# Designing a minibinder against a Dyadobacter HigB toxin

The target was a HigB family toxin from a type II toxin-antitoxin system of Dyadobacter.

Target sequence: MNVEGKDILFRFLKKNRGDSRLVDAATQLIKDLEEAEVKSLDHLYKLRNGVDKVHNDGFYFFDVNLHRALILVRFFADRAIIVWFGSHKQYMSTFKNNKNSIENGSEKTGISTKRI

Starting minibinder sequence: MKRRLKRLIRRYIRLIRRIERLGPRASSAAKILRRVARFQLQVALFFFKDDEELAEYEEEEEYNDEEYAEMYDEEDLVEMLEEGLDIFEELLNQ

A model of the two together, with the target as the first chain:
């Protein structure tokens, strides 16, 4: 696939190059996606362990050695777009806390726009 | 570099406001992108904590972004935000 947004990941890895397991796992993720002809979710699950679908909008979380990558996958466009990368702690606080749960569908952070 | 980053911060604020104005009608993708954009915005605002113009955009968030912000220099952040805006604008315009 054509992998976009790699700079988000590589800049994170630059600051963490002492964590060889993270660097190796993240490098392997990019290699797996670039070398593969992934045409369906079933192909994606066979390609990688630790893939979690996020709604039907083409977003997936990928496990990367105690970290998570949020990737938009467009199977018919042959694109994988990295939009976010962070530690498991950052993943939990950003996407899984009670205020920010994706499953709720509603968003509490409307208060942040009061200052606009 | 700081001027360019500040311009990107303002673009992120407008993007987030655009999604928020959709309210409950926002798609699941738009809601995900809003969360990502808000996270990236707070990381970028860490570099401007002494700036009076931008102080009002700091949010009350439970997670600690200081550790994340320390991983990036300003150039890394500019490139990350530019790439994110291109993606977010494409997805919201569908």
């Amino acid at each position: 696939m054509n992998v976009e947004g790699k700079d988000i990941l590589f800049r994170f890895l630059k600051k963490n190059r002492g964590d060889s397991r993270l660097v190796d796992a993240a490098t392997q993720l990019i290699k797996d996606l670039e070398e593969a002809e992934v045409k369906s979710l079933d192909h994606l699950y066979k390609l990688r362990n630790g893939v979690d679908k996020v709604h039907n909008d083409g977003f997936y979380f990928f496990d990367v050695n105690l970290h998570r990558a949020l990737i938009l996958v467009r199977f018919f466009a042959d694109r994988a777009i990295i939009v976010w990368f962070g530690s498991h702690k950052q993943y939990m606080s950003t996407f899984k806390n009670n205020k920010n749960s994706i499953e709720n569908g509603s968003e509490k952070t409307g208060i942040s726009t009061k200052r606009i | 570099m700081k001027r360019r980053l500040k311009r990107l911060i303002r673009r992120y604020i407008r993007l987030i406001r655009r999604i928020e104005r959709l309210g409950p009608r926002a798609s699941s993708a738009a809601k995900i992108l809003r969360r990502v954009a808000r996270f990236q915005l707070q990381v970028a605002l860490f570099f401007f904590k002494d700036d009076e113009e931008l102080a009002e955009y700091e949010e009350e968030e439970e997670y600690n972004d200081e550790e994340y912000a320390e991983m990036y220099d300003e150039e890394d952040l500019v490139e990350m935000l530019e790439e994110g805006l291109d993606i977010f604008e494409e997805l919201l315009n569908q």

All structures and outcomes here were computed, and none was tested experimentally.

## Around the target's first helix

The first candidate, bearing Arg17Leu, Met71Asn and Leu91Phe, was predicted to engage the target as tightly as the starting design, which remained the template for further changes. Binder position 17 made no lasting contact either way. In helix 4, Asn71 kept methionine's contact with target Lys15 but lost Phe12, while in helix 5, Phe91 only grazed target Leu72, where leucine had packed.

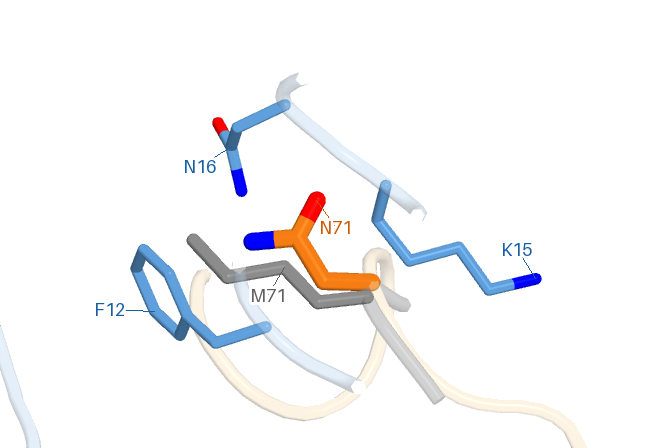
Met71Asn near target Phe12, Lys15 and Asn16, with the old side chain gray, the new one orange and target residues blue. Here and below, any dashes link polar atoms that lie close in one sampled model; the discussion ignores those that don't recur across predictions.

I'd call Glu59Arg with Glu79Asp neutral for predicted binding, and the template stayed. Binder loop position 59 remained clear of the target. In helix 5, the shorter Asp79 lost glutamate's salt bridge to target Arg11, while the binder shifted and its Glu62 gained a hydrogen bond to target Asn97.

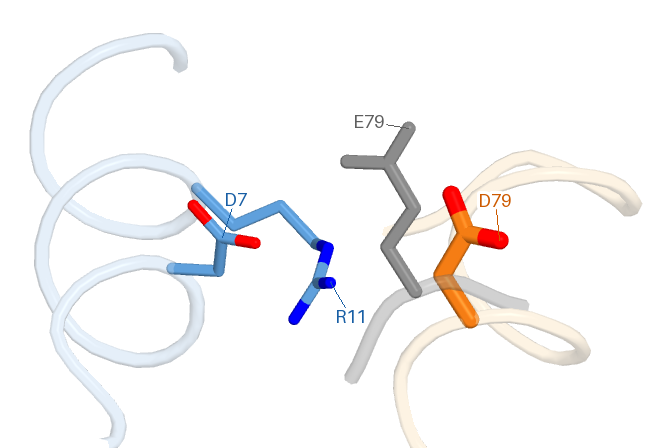
Glu79Asp beside target Asp7 and Arg11.

In the screen, Ile32Ala with Tyr68Phe was predicted to weaken binding. Ile32, in helix 2, had nestled against target Val54, His55, Phe59 and Ile102, and Tyr68, in helix 4, had hydrogen-bonded to the backbone of target Phe85. The changes removed hydrophobic bulk and a hydroxyl group, and either might have mattered, but the candidate could not be placed reliably.

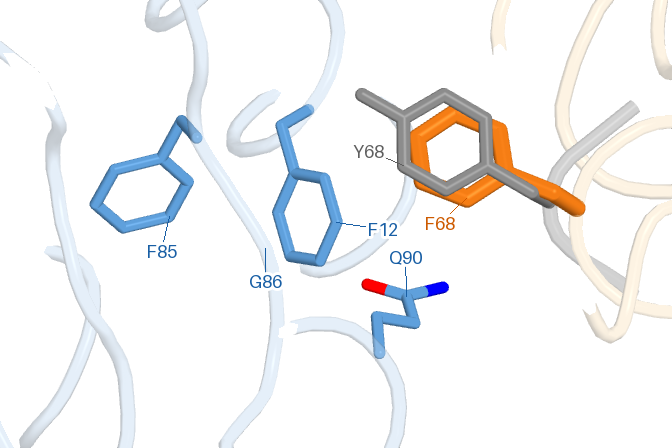
Tyr68Phe with target Phe12, Phe85, Gly86 and Gln90.

The Asp76Asn and Glu79Asp variant was expected to bind better, and it became the template. In helix 5, Asp76 had only brushed target Arg11 and Lys15, whereas Asn76 packed on Arg11 and hydrogen-bonded to its backbone. This time Asp79 kept the salt bridge to Arg11. Binder Glu67 also reached target Lys89, though Tyr68 lost its hydrogen bond. The earlier neutral result with Asp79 pointed toward Asn76 without isolating it.

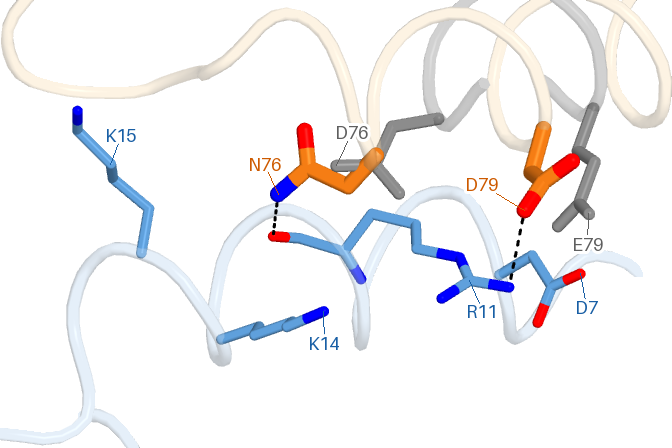
Asp76Asn and Glu79Asp facing target Asp7, Arg11, Lys14 and Lys15.

## Along binder helices 2 and 5

For Glu20Leu with Gln40Gly, predicted affinity fell far below the template's, and no trustworthy binding arrangement emerged. Glu20, in helix 1, had held no stable contact, and Gln40 had only skimmed target Val83, so the old contacts explained little. Glycine may have loosened helix 2, which carried much of the interface.

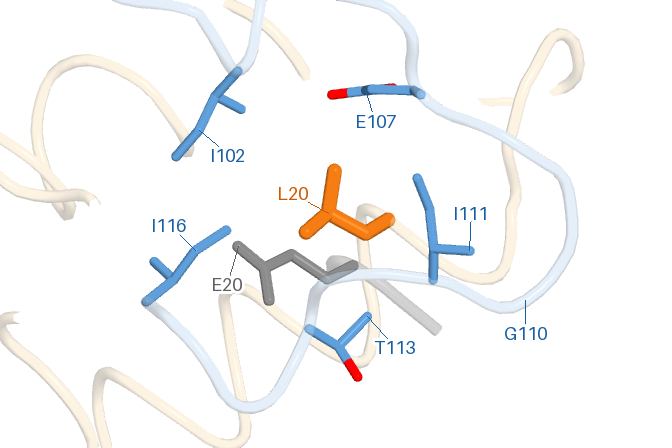
Glu20Leu near target Ile102, Glu107, Ile111, Thr113 and Ile116.

The binder bearing Gly84Ala and Phe88Tyr was predicted to engage the target more tightly, and both helix 5 changes were carried forward. Alanine's methyl group packed on target Ile8, which glycine had hardly reached. Tyr88 kept the ring's contact with target Val83 and added a hydrogen bond to its backbone. Each plausibly improved the fit, and alanine also favors helices, but their shares could not be separated.

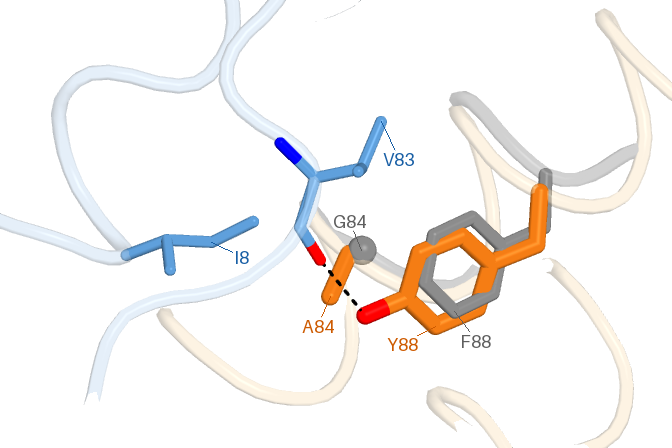
Gly84Ala and Phe88Tyr against target Ile8 and Val83.

I'd call Arg35Leu with Asn76Glu a loss for predicted binding. In helix 2, Arg35 had hydrogen-bonded to the backbone of target Thr94 and Phe95; leucine packed on Phe95 and Ile102 but had no polar group to offer. Glu76 left target Arg11 for a salt bridge with Lys15, and the binder moved. A new salt bridge was evidently no guarantee of improvement.

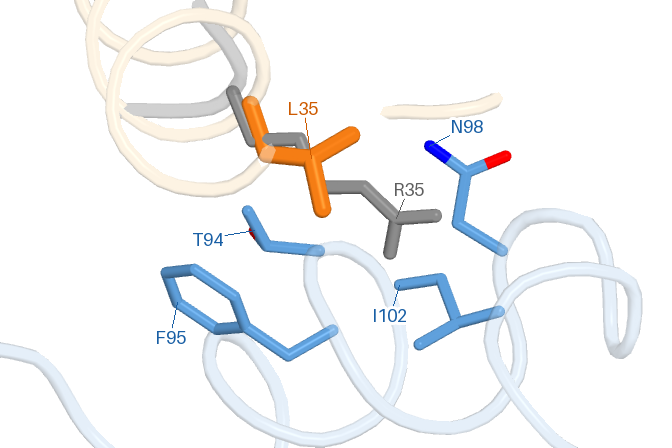
Arg35Leu with target Thr94, Phe95, Asn98 and Ile102.

Leu91Met with Gln94Leu was computed to weaken binding. Met91 extended leucine's packing from target Leu72 to Ile81 and Val83. At the binder's C-terminus, however, Leu94 gave up glutamine's hydrogen bond to target Arg74. That polar contact may have been worth more than the added hydrophobic ones.

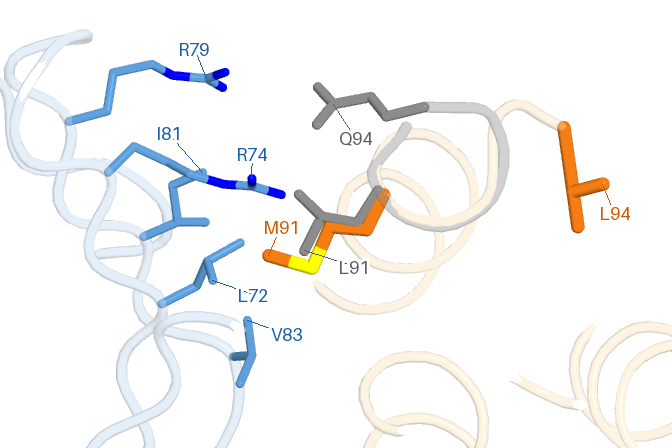
Leu91Met and Gln94Leu near target Leu72, Arg74, Arg79, Ile81 and Val83.

The Ile32Asn and Glu70Ile variant was expected to bind worse. Asn32 still touched target Phe59 and gained a hydrogen bond to Asp57, while position 70, in helix 4, stayed at the fringe of target Lys15 and Asn16. Taken with the Ile32Ala candidate, this suggested that position 32 suited a sizable hydrophobic side chain, although neither substitution was tested alone.

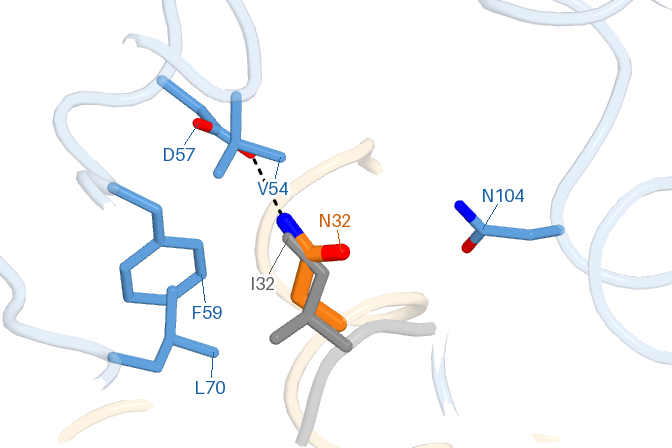
Ile32Asn among target Val54, Asp57, Phe59, Leu70 and Asn104.

For Glu74Leu with Glu83Gly, predicted affinity showed no real departure from the template, which was kept. Binder position 74 stayed out of contact. Glycine removed Glu83's hydrogen bond to the backbone of target Gly5, but also its negative charge beside target Asp7. The loss and the relief may have canceled.

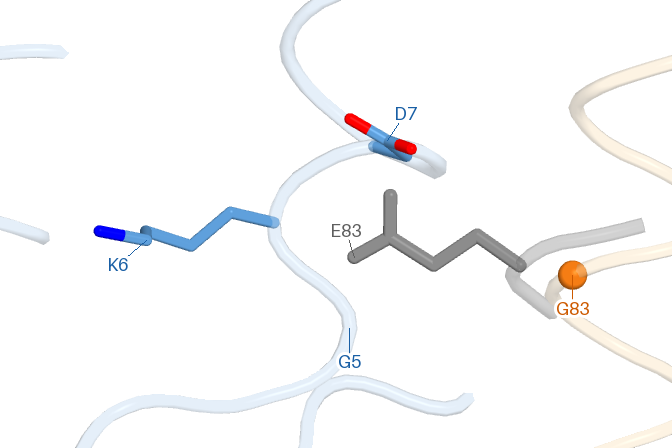
Glu83Gly next to target Gly5, Lys6 and Asp7.

## The flanks of the interface

The binder bearing Glu20Arg, Ala29Glu and Asn76Asp was predicted to engage the target more tightly, and it became the template. As the binder repositioned, Arg20 reached the target's C-terminal tail, hydrogen-bonding to the backbone of Arg115 and packing on Ile116. Binder Ile16 and Arg34 also met Ile116.

In helix 2, Glu29 traded alanine's contacts with target Asp57 for packing on Phe59 and a salt bridge to Arg74. Asp76, the original residue, now formed salt bridges with target Arg11 and Lys14, so the same side chain behaved differently in a new setting. Both acids complemented basic target residues, but no single change could claim the gain.

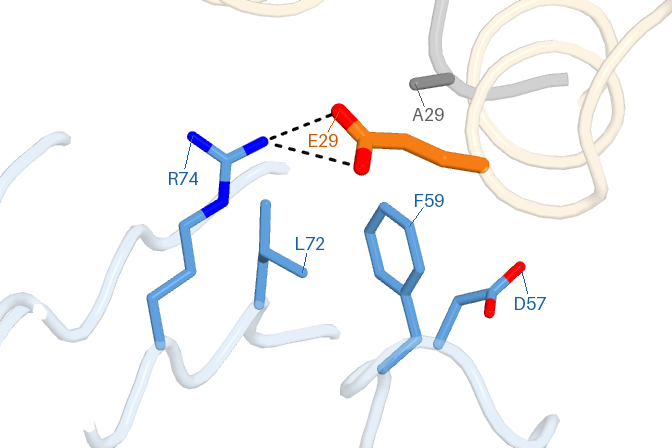
Ala29Glu with target Asp57, Phe59, Leu72 and Arg74.

I'd call Arg20Glu with Asp76Trp a setback for predicted binding. The binder shifted, and Glu20, Ile16 and Arg34 lost their hold on the target's tail. Trp76 still lay against target Arg11 and Lys14 but, being uncharged, could not form salt bridges. Both flanks had lost interactions, so either could have been responsible.

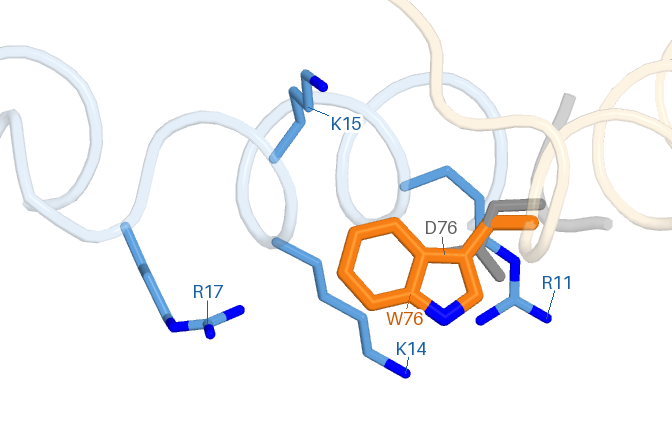
Asp76Trp beside target Arg11, Lys14, Lys15 and Arg17.

In the screen, Glu67Asp, Tyr68Gln and Met80Arg together were predicted to weaken binding sharply. In helix 4, Asp67 lost the salt bridge to target Lys89, and Gln68 lost tyrosine's packing on target Phe85 and Gln90, along with its hydrogen bond to the Phe85 backbone. In helix 5, Arg80 picked up a bond to that backbone but abandoned target Ile8 for Arg11, bringing positive charges together. The binder shifted too, leaving several plausible causes.

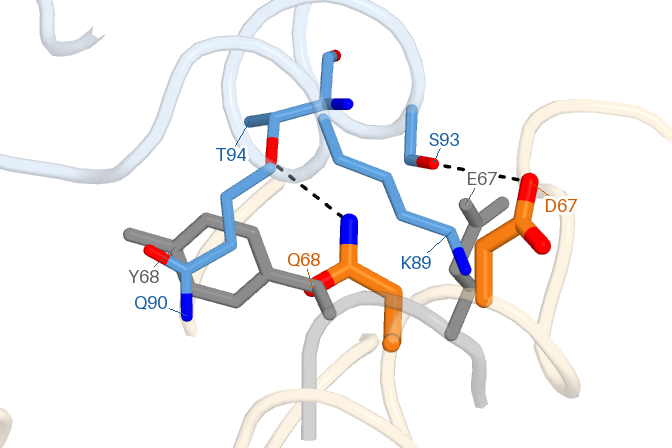
Glu67Asp and Tyr68Gln near target Lys89, Gln90, Ser93 and Thr94, with the old binder overlaid on the new pose.

The Arg20Phe and Met71Glu variant was expected to bind about as well as the template and was not adopted. Phe20 let go of the target's tail, as did binder Ile16 and Arg34. Glu71 kept the packing on target Phe12 and added a hydrogen bond to Asn16. Either the tail contributed little or the new interactions compensated.

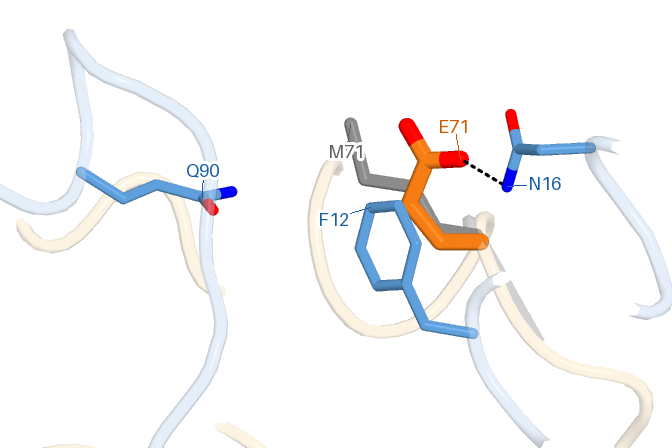
Met71Glu with target Phe12, Asn16 and Gln90.

For Gln40Arg, Glu60Gln and Asp76Glu, predicted affinity declined. Arg40 merely skirted target Ile8, Val83 and Trp84, and binder loop position 60 stayed free. As before, Glu76 paired with target Lys15, here giving up aspartate's salt bridges to Arg11 and Lys14. The charge was unchanged, which suggested that side-chain length mattered.

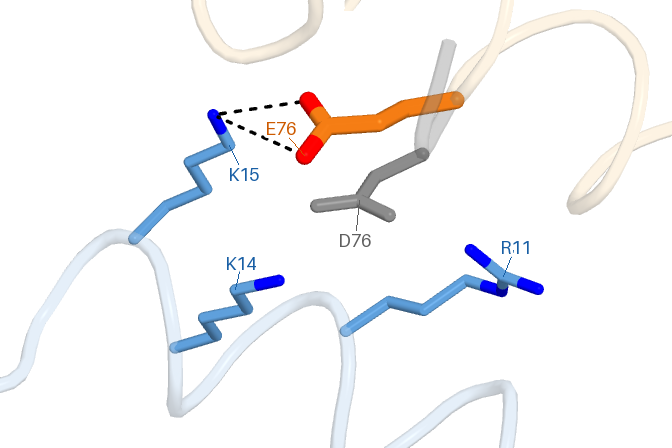
Asp76Glu near target Arg11, Lys14 and Lys15.

The binder bearing Leu41Met, Glu61Val and Gln94Gly was predicted to engage the target less tightly. Helix 2 position 41 lost a faint contact with target Ile116, other tail contacts fell away, and loop position 61 touched nothing consistently. Gly94 lost the hydrogen bond to target Arg74, just as Leu94 had, adding to the circumstantial case for glutamine.

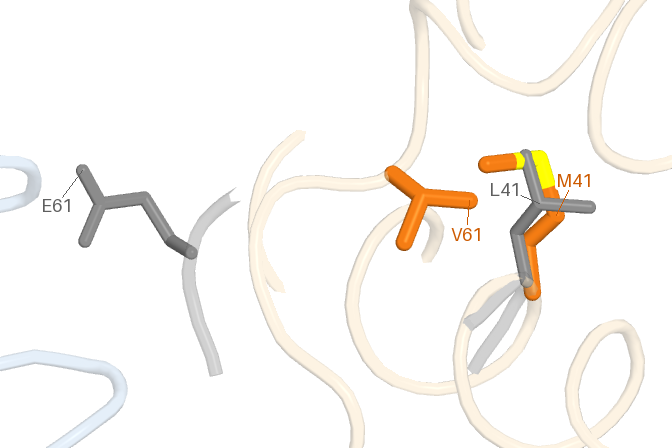
Leu41Met and Glu61Val, with the old binder overlaid on the new pose and no target residue near enough to draw.

I'd call Met80Phe with Ile87Leu a large loss for predicted binding. Locally, these helix 5 changes looked harmless: Phe80 kept target Ile8 and added Arg11, and Leu87 packed on target Ile81, which isoleucine had only grazed. Elsewhere, binder Glu67, Glu70 and Tyr72 lost interactions with target Lys89, Lys15 and Phe12, respectively. The new shapes may have unseated helix 4, but the contacts did not explain the size of the drop.

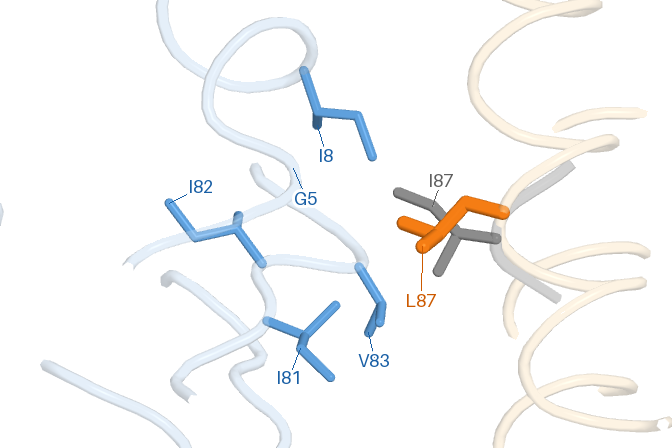
Ile87Leu among target Gly5, Ile8, Ile81, Ile82 and Val83.

Arg20Met, Phe39Met and Asp76Ala together were computed to weaken binding greatly. Met20 kept target Ile116 but lost the hydrogen bond to Arg115. In helix 2, Met39 touched target Trp84 and Thr94 as phenylalanine had, though without an aromatic ring. Ala76 lost its predecessor's salt bridges and scarcely reached target Arg11. Since losing Arg20 had once been tolerated, positions 76 and 39 were the likelier causes.

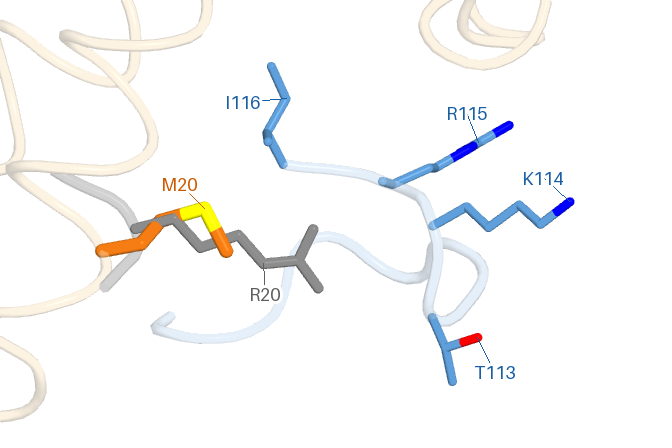
Arg20Met beside target Thr113, Lys114, Arg115 and Ile116.

## The whole interface

The best design was the candidate that introduced Glu20Arg, Ala29Glu and Asn76Asp. It inherited Glu79Asp, Gly84Ala and Phe88Tyr, and its position 76 had returned to the starting residue. It was predicted to bind far better than the starting design, with a confidently modeled interface.

Final sequence: MKRRLKRLIRRYIRLIRRIRRLGPRASSEAKILRRVARFQLQVALFFFKDDEELAEYEEEEEYNDEEYAEMYDEEDLVDMLEEALDIYEELLNQ

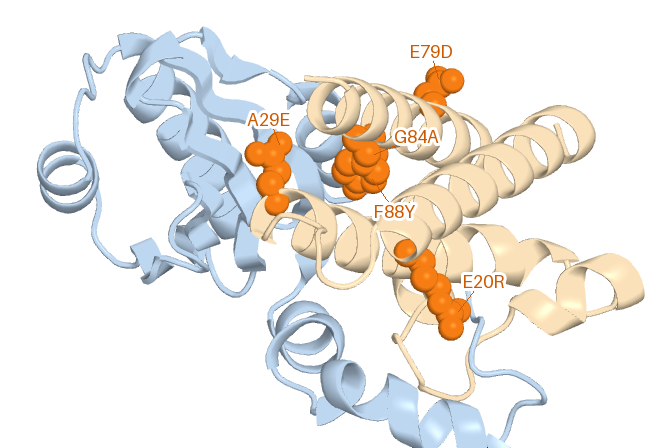
The final complex, with the target pale blue, the binder pale orange and side chains that differ from the start as orange spheres.

## What this target wants from a binder

The predictions favored a hydrophobic center. Binder Ile32, Leu33, Val36 and Phe39 covered target Phe59, Trp84 and Phe95, while Met80, Ala84 and Leu91 met target Ile8, Leu72 and Ile81. Tyrosines at binder positions 68 and 88 combined packing with hydrogen bonds to the target backbone.

Around that center, they favored acids facing the target's basic residues: Asp76 and Asp79 at target Arg11 and Lys14, Glu29 at Arg74, Glu67 at Lys89 and Glu90 at Arg79. Binder position 76 fared best with a short polar side chain, aspartate or asparagine. Gln94 and Arg35 appeared worth keeping, whereas Arg20's hold on the target's tail seemed replaceable, and positions 71 and 83 tolerated change.

Because changes always came in groups, the warnings remained inferences. The predictions argued against glutamate, tryptophan or alanine at binder position 76, small or polar residues at 32, and glycine at 40. They also disfavored replacing Tyr68 or Gln94, putting arginine or phenylalanine at 80, and assuming that swaps as mild as Ile87Leu or Phe39Met were safe.